User: The target is an Amphi-Trp domain-containing protein from Halobacteriales.

Target sequence: MSDNARSSTRIELYVRSLSSGTGVQVETMIDRLEAFRTDGEIDDYTVTVWGSRVSTDPAVARTDAGATIRERVAEFKQWATECGATLEGGFDRETVHSAITGETHEFISLPSVAMACRRNGELEWVVPSATAEEAPPTTPMDRIRTLANERQGSEPGERATIPSDD

Starting binder: SFEATLTPKLRRVYARMMEILAEYLHLHRYNKLITDLPPDPEQEASFELLLRVPLKKAGVRPRNSARMIAEVMRRFRRLRRQQ

Backbone model:
Amino acid sequence: MSDNARSSTRIELYVRSLSSGTGVQVETMIDRLEAFRTDGEIDDYTVTVWGSRVSTDPAVARTDAGATIRERVAEFKQWATECGATLEGGFDRETVHSAITGETHEFISLPSVAMACRRNGELEWVVPSATAEEAPPTTPMDRIRTLANERQGSEPGERATIPSDD
Amino acid sequence: SFEATLTPKLRRVYARMMEILAEYLHLHRYNKLITDLPPDPEQEASFELLLRVPLKKAGVRPRNSARMIAEVMRRFRRLRRQQ
């Protein structure tokens, strides 16, 4: 993966809601992303609240917001398929029977926190996710820690540091 | 007007905060339509966190951040009542 004269790395943070006690975790993530932006490790980041679920039927939720959320979920699912990954912590199909209409509706649940990286406009990774090689899923905080480690290893005056036996 | 009290730099940040308000109101309306759940009283804290992002990115000092957030929150509460 070679970049041209100008590379663009953008991180997208997605949050279901901040009301369930996730606000401190999300605030910590935002602080770290801002430090990376200031230090030039990433070019930008966004934070989006997207809710708890999205209908799979465009006719049920025909608002621009619903279309945008469906499109983003479809992008993430396509990335997972292409990379052999499984999205975790959400993205599951749920079936709901409406007592009001008598109809059955299908939703996709959304994770409490998700994060994506775009490099030059293309998805490089989405979390939470797992590959066939990993027993536990990679989380948003895992990726933040990885970015922090790559910065330290790349800087002048490099710390010794990947302690690892691999 | 409130905008007249801002420097050109702060007006650009304020414009971004107003875009965030518009995006959030669209998402809020969408969630009400599909979930049929009562309003979440913590939604203001969630929205305020989103407003802090452009303020952080621009290095806006705390006094100006507080008064800009207060103005956007006042508009948010008014627009929510109209829905």

Expert: All structures and binding effects here are computed, not measured, and reflect how a structure prediction model judges the interface.

User: What does K57Y do to the starting binder?

Expert: It gives a predicted loss. On the binder's second helix, K57 forms a salt bridge with target D44, and both packs against and hydrogen-bonds to target R37 and Y45. Tyrosine lacks the charge for that bridge, which may explain the result, but the variant cannot be placed reliably on the target.

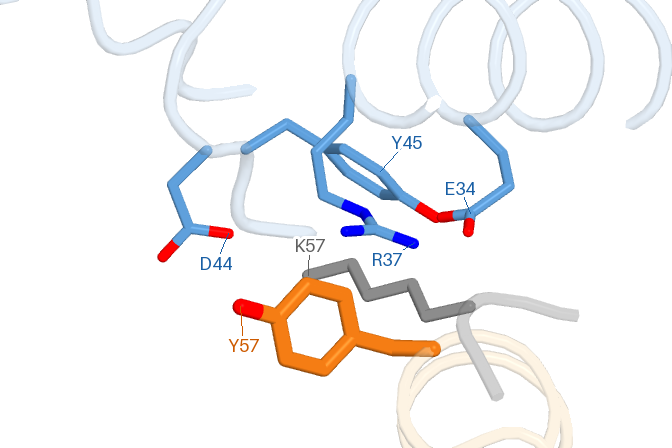
K57Y near target E34, R37, D44 and Y45, with the old side chain gray, the new one orange and target residues blue. These views use one predicted model apiece and draw its polar contacts as dashes; the description keeps to bonds found in a majority of the models.

User: What about L27E, on the first helix?

Expert: This variant is expected to be a weaker binder than the start. L27 rests against target V49 and W50, a hydrophobic patch where a carboxylate would probably be costly to bury. No trustworthy binding arrangement emerges with glutamate.

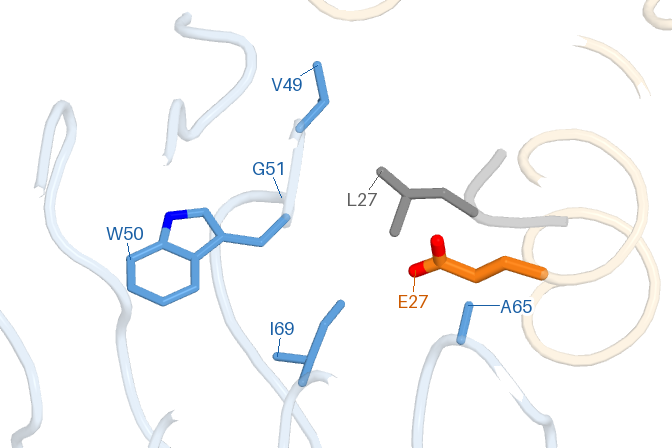
L27E beside target V49, W50, A65 and I69.

User: And Y30N/L49M?

Expert: The calculation disfavors the pair. Binder Y30 lies against target A61, A65 and G66, while binder L49 meets target L18, V26, E27 and I30. Losing the ring or exchanging a branched chain for a flexible one could loosen these patches. The variant's placement is uncertain, and neither change can be singled out.

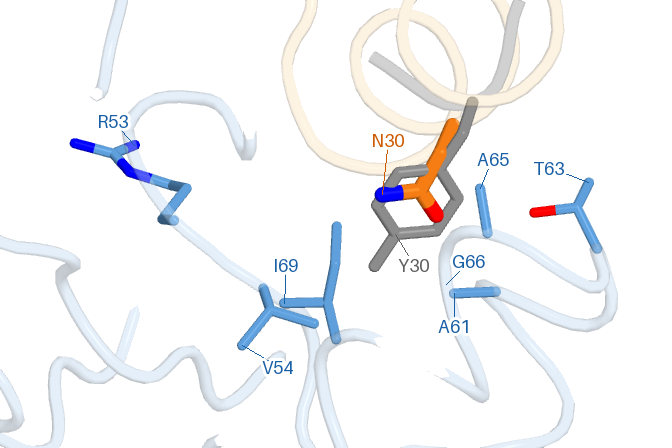
Y30N among target R53, V54, A61, A65 and G66.

User: How does L50M/K56H fare?

Expert: The predicted effect is negative, so the start remains the incumbent. L50 covers target strand residues V47 and V49, and K56 pairs with target D31 while touching E34. Mostly neutral histidine is unlikely to preserve that salt bridge, and methionine may fit the strand less well, though there is no dependable model of the new complex.

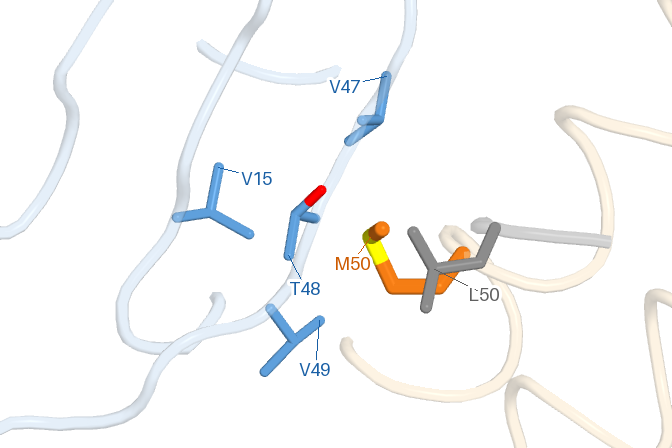
L50M near target V15, V47, T48 and V49.

User: What happens with Y24V/D40Y?

Expert: Predicted binding is essentially unchanged, and the incumbent stays. Y24 contacts target V49 and D40 only grazes target S17, while neither replacement makes a lasting contact. Binder Y30 gains a hydrogen bond to the target's S55 backbone, but binder R52 loses its salt bridge to target E27, so the effects may cancel.

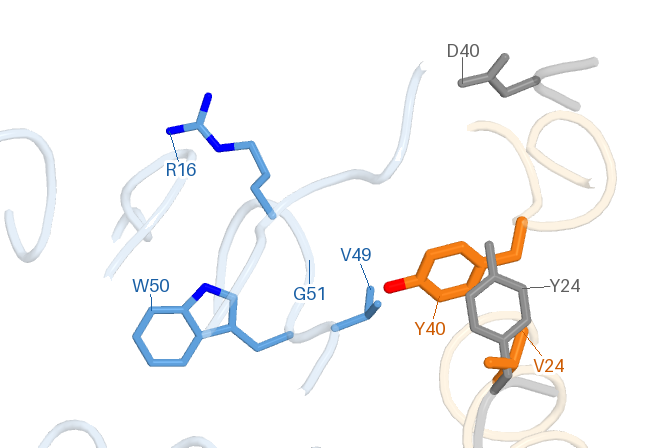
D40Y and Y24V with target R16, V49, W50 and G51, the old binder overlaid on the new pose.

User: What about T35G, in the loop between the helices?

Expert: This is a large predicted gain, and it becomes the incumbent. Threonine and glycine alike only brush target R53, so the difference appears in the neighbors. Binder Y30 gains a hydrogen bond to the target's S55 backbone, binder I34 bonds through its backbone to target R53, and binder D36 bonds to the target's S52 backbone. Glycine allows backbone angles that threonine resists, plausibly letting the loop settle against the target.

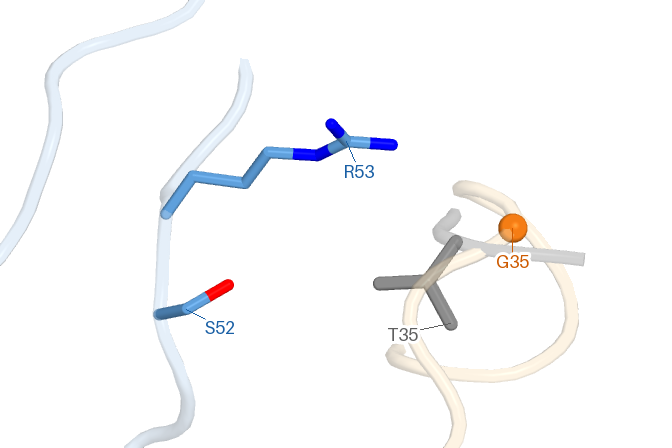
T35G beside target S52 and R53.

User: With G35 in place, what does L27V/A45I do?

Expert: The variant is predicted to bind much more weakly. The shorter V27 still reaches target W50 but not V49, and I45 gives up alanine's faint contact with target L18. The bond from binder I34 to target R53 disappears, as does binder L49's packing against target I30. Valine may underfill the hydrophobic patch, though its share is not isolated.

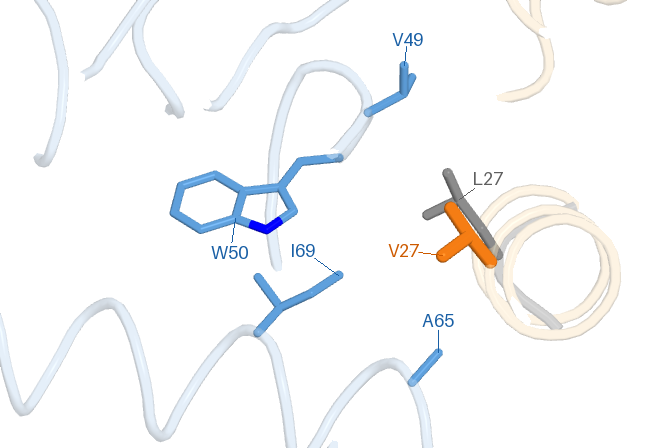
L27V with target V49, W50, A65 and I69.

User: How about I34V/E42D?

Expert: The predicted effect is strongly negative. At the end of the first helix, V34 keeps isoleucine's contact with target F107 but loses both its packing and its backbone hydrogen bond with target R53. D42 retains glutamate's contact with target S19 and adds packing and a hydrogen bond at S20. The loss at R53 may outweigh those additions.

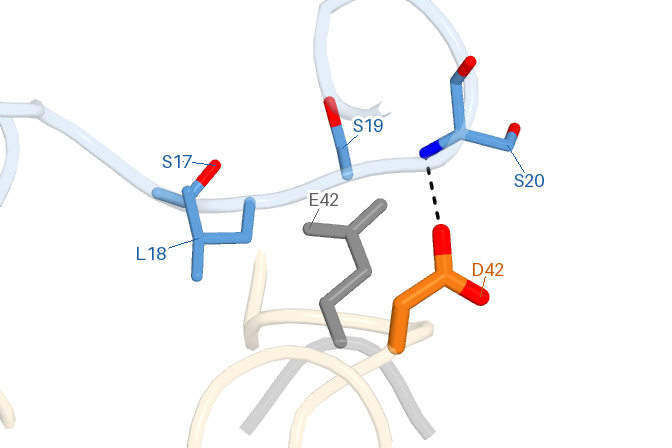
E42D alongside target S17, L18, S19 and S20.

User: And E42S/L50I?

Expert: A large predicted loss follows. Where E42 rests on target S19, serine merely skims that loop. I50 holds target V49 but loses V47, suggesting that the position of the side chain's branch matters. Binder I34 also loses its bond to target R53, and binder L49 its contact with target I30. Either change could be responsible.

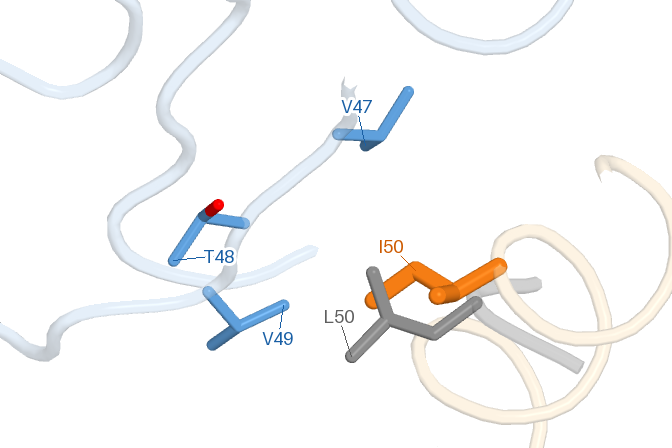
L50I next to target V47, T48 and V49.

User: What does Y30T do?

Expert: It is heavily disfavored by the calculation. In the incumbent, Y30 hydrogen-bonds to the target's S55 backbone and nestles against V60, G66 and I69. Threonine keeps none of this, probably because it is too short. The binder shifts, losing its bonds to target R53 and S52 and L49's contact with target L18, although binder V53 picks up target I30.

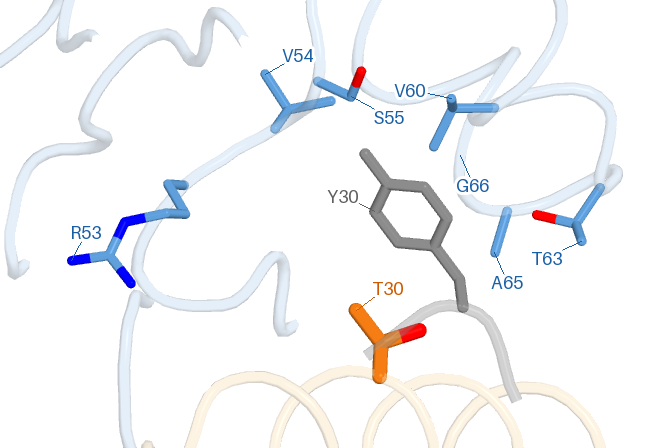
Y30T among target R53, S55, V60 and G66.

User: What about Y30S/I34D?

Expert: This is expected to be a far weaker binder. Neither new residue engages the target consistently, so the tyrosine's contacts vanish along with isoleucine's hold on target R53 and F107. Binder D36 also loses its bond to target S52. Small polar groups seem poor substitutes for these larger packing side chains.

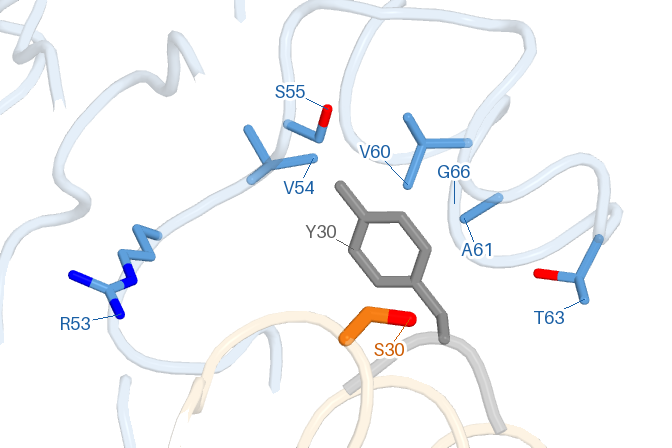
Y30S near target R53, S55, V60 and G66.

User: How does Y24R/K57R compare with the incumbent?

Expert: It is predicted to bind more weakly. R24 trades packing on target V49 for a hydrogen bond to its backbone. R57 keeps the bridge to target D44 and adds one to E34, but loses target Y45 and brings its charge close to target R37. That repulsion and the lost hydrogen bonds may offset the extra bridge, though contacts also rearrange elsewhere and neither change is tested alone.

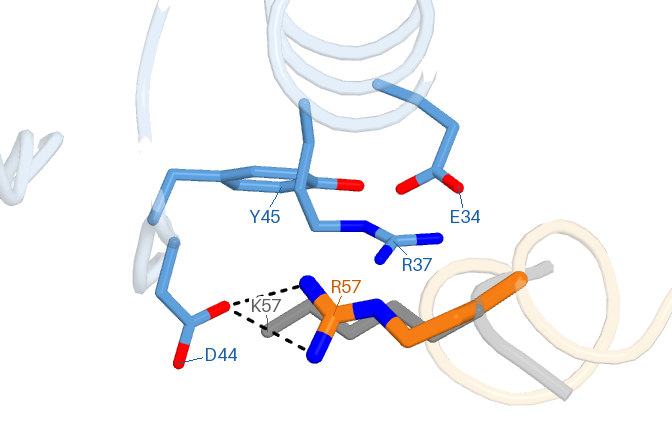
K57R with target E34, R37, D44 and Y45.

User: And Y30N by itself, on the incumbent?

Expert: The predicted loss is large. Asparagine sustains none of tyrosine's contacts with target S55, V60, G66 and I69, and binder I34 loses its bond to target R53. As with threonine and serine, a polar group apparently cannot replace the ring's reach and surface.

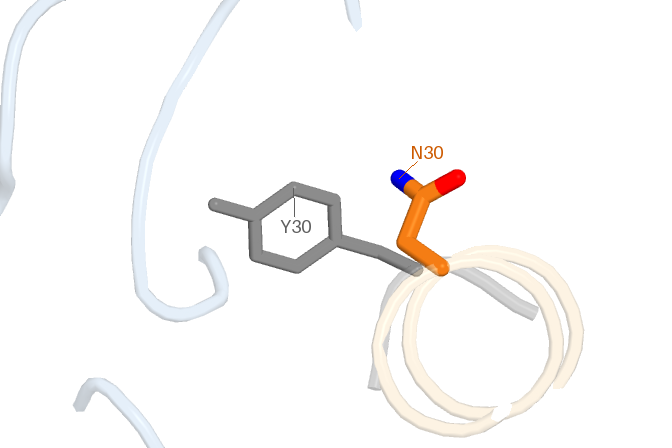
Y30N with the old binder overlaid on the new pose and no target residue near enough to draw.

User: What does F2L do?

Expert: The predicted effect is neutral, and the change is not kept. Neither residue makes a persistent target contact from this N-terminal position. Binder L49 loses its contact with target E27, with no evident cost.

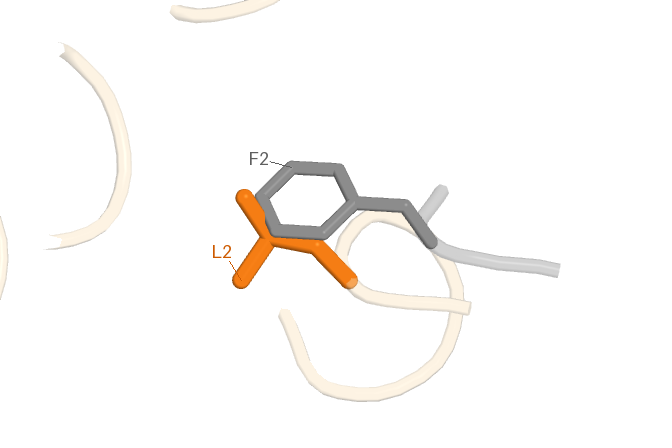
F2L, with no target residue close enough to show.

User: What about G35Y/K56L?

Expert: The calculation strongly disfavors it. Y35 reaches target F107, while L56 keeps target E34 but loses I30 and the salt bridge to D31. The binder shifts and its R52 takes up that bridge, yet binder Y30 leaves target G66 and I69, and binder I34 loses its bond to target R53. Reduced loop freedom and the missing lysine charge could both contribute.

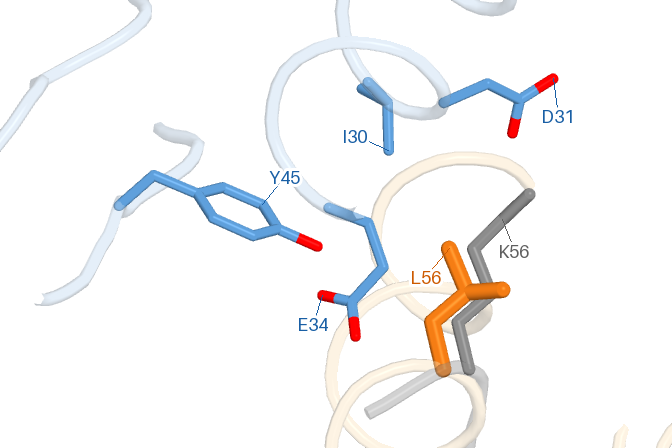
K56L beside target I30, D31, E34 and Y45.

User: How does H26D/A45R fare?

Expert: It is predicted to bind more tightly and becomes the incumbent. H26 hardly meets target A65, whereas D26 hydrogen-bonds to the backbone of target D64 and A65 and rests against D64. Aspartate suits the exposed amides at the start of a helix, which may outweigh the like charge of D64. R45 only grazes target S19, as alanine does L18. Binder L27 gains target A65, and binder Y30 exchanges target I69 for T63. The contacts point toward D26, but no variant separates the two changes.

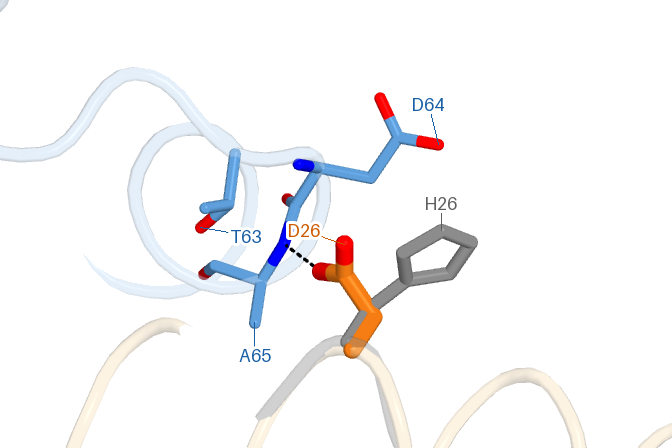
H26D near target T63, D64 and A65.

User: Which design is best overall?

Expert: The one carrying H26D/T35G/A45R, a large predicted gain over the start with a confidently modelled interface.

Its sequence: SFEATLTPKLRRVYARMMEILAEYLDLHRYNKLIGDLPPDPEQERSFELLLRVPLKKAGVRPRNSARMIAEVMRRFRRLRRQQ

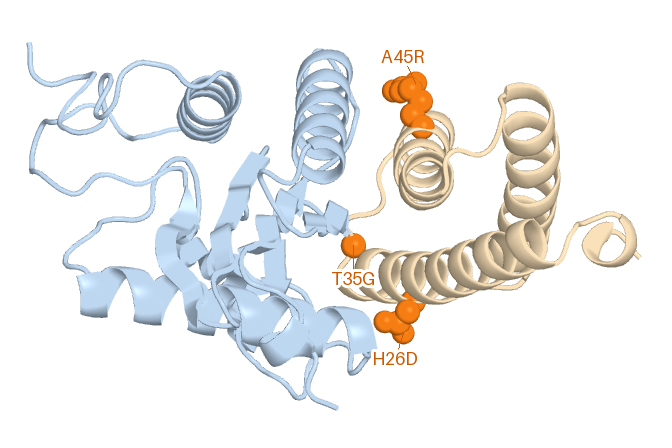
The final complex, with the target pale blue, the binder pale orange and side chains that differ from the start as orange spheres.

User: What does this target want from a binder?

Expert: On the binder's first helix, the predictions favor leucine at 27 against target V49 and W50, and tyrosine at 30 reaching the target's S55 backbone. In the loop they favor glycine at 35, which seems to help binder I34 and D36 bond to target R53 and S52. On the second helix, they favor lysine at 57 for target R37, D44 and Y45.

Paired changes give less direct support to aspartate at 26 by target D64 and A65, isoleucine at 34 by target F107, leucines at 49 and 50 against target L18 and V47, and lysine at 56 opposite target D31.

The predictions argue against glutamate at 27, small polar residues at 30 and tyrosine at 57, and probably against bulk at 35. Even conservative swaps at the interface deserve caution, since many of the largest predicted losses coincide with losing the backbone bond from binder I34 to target R53.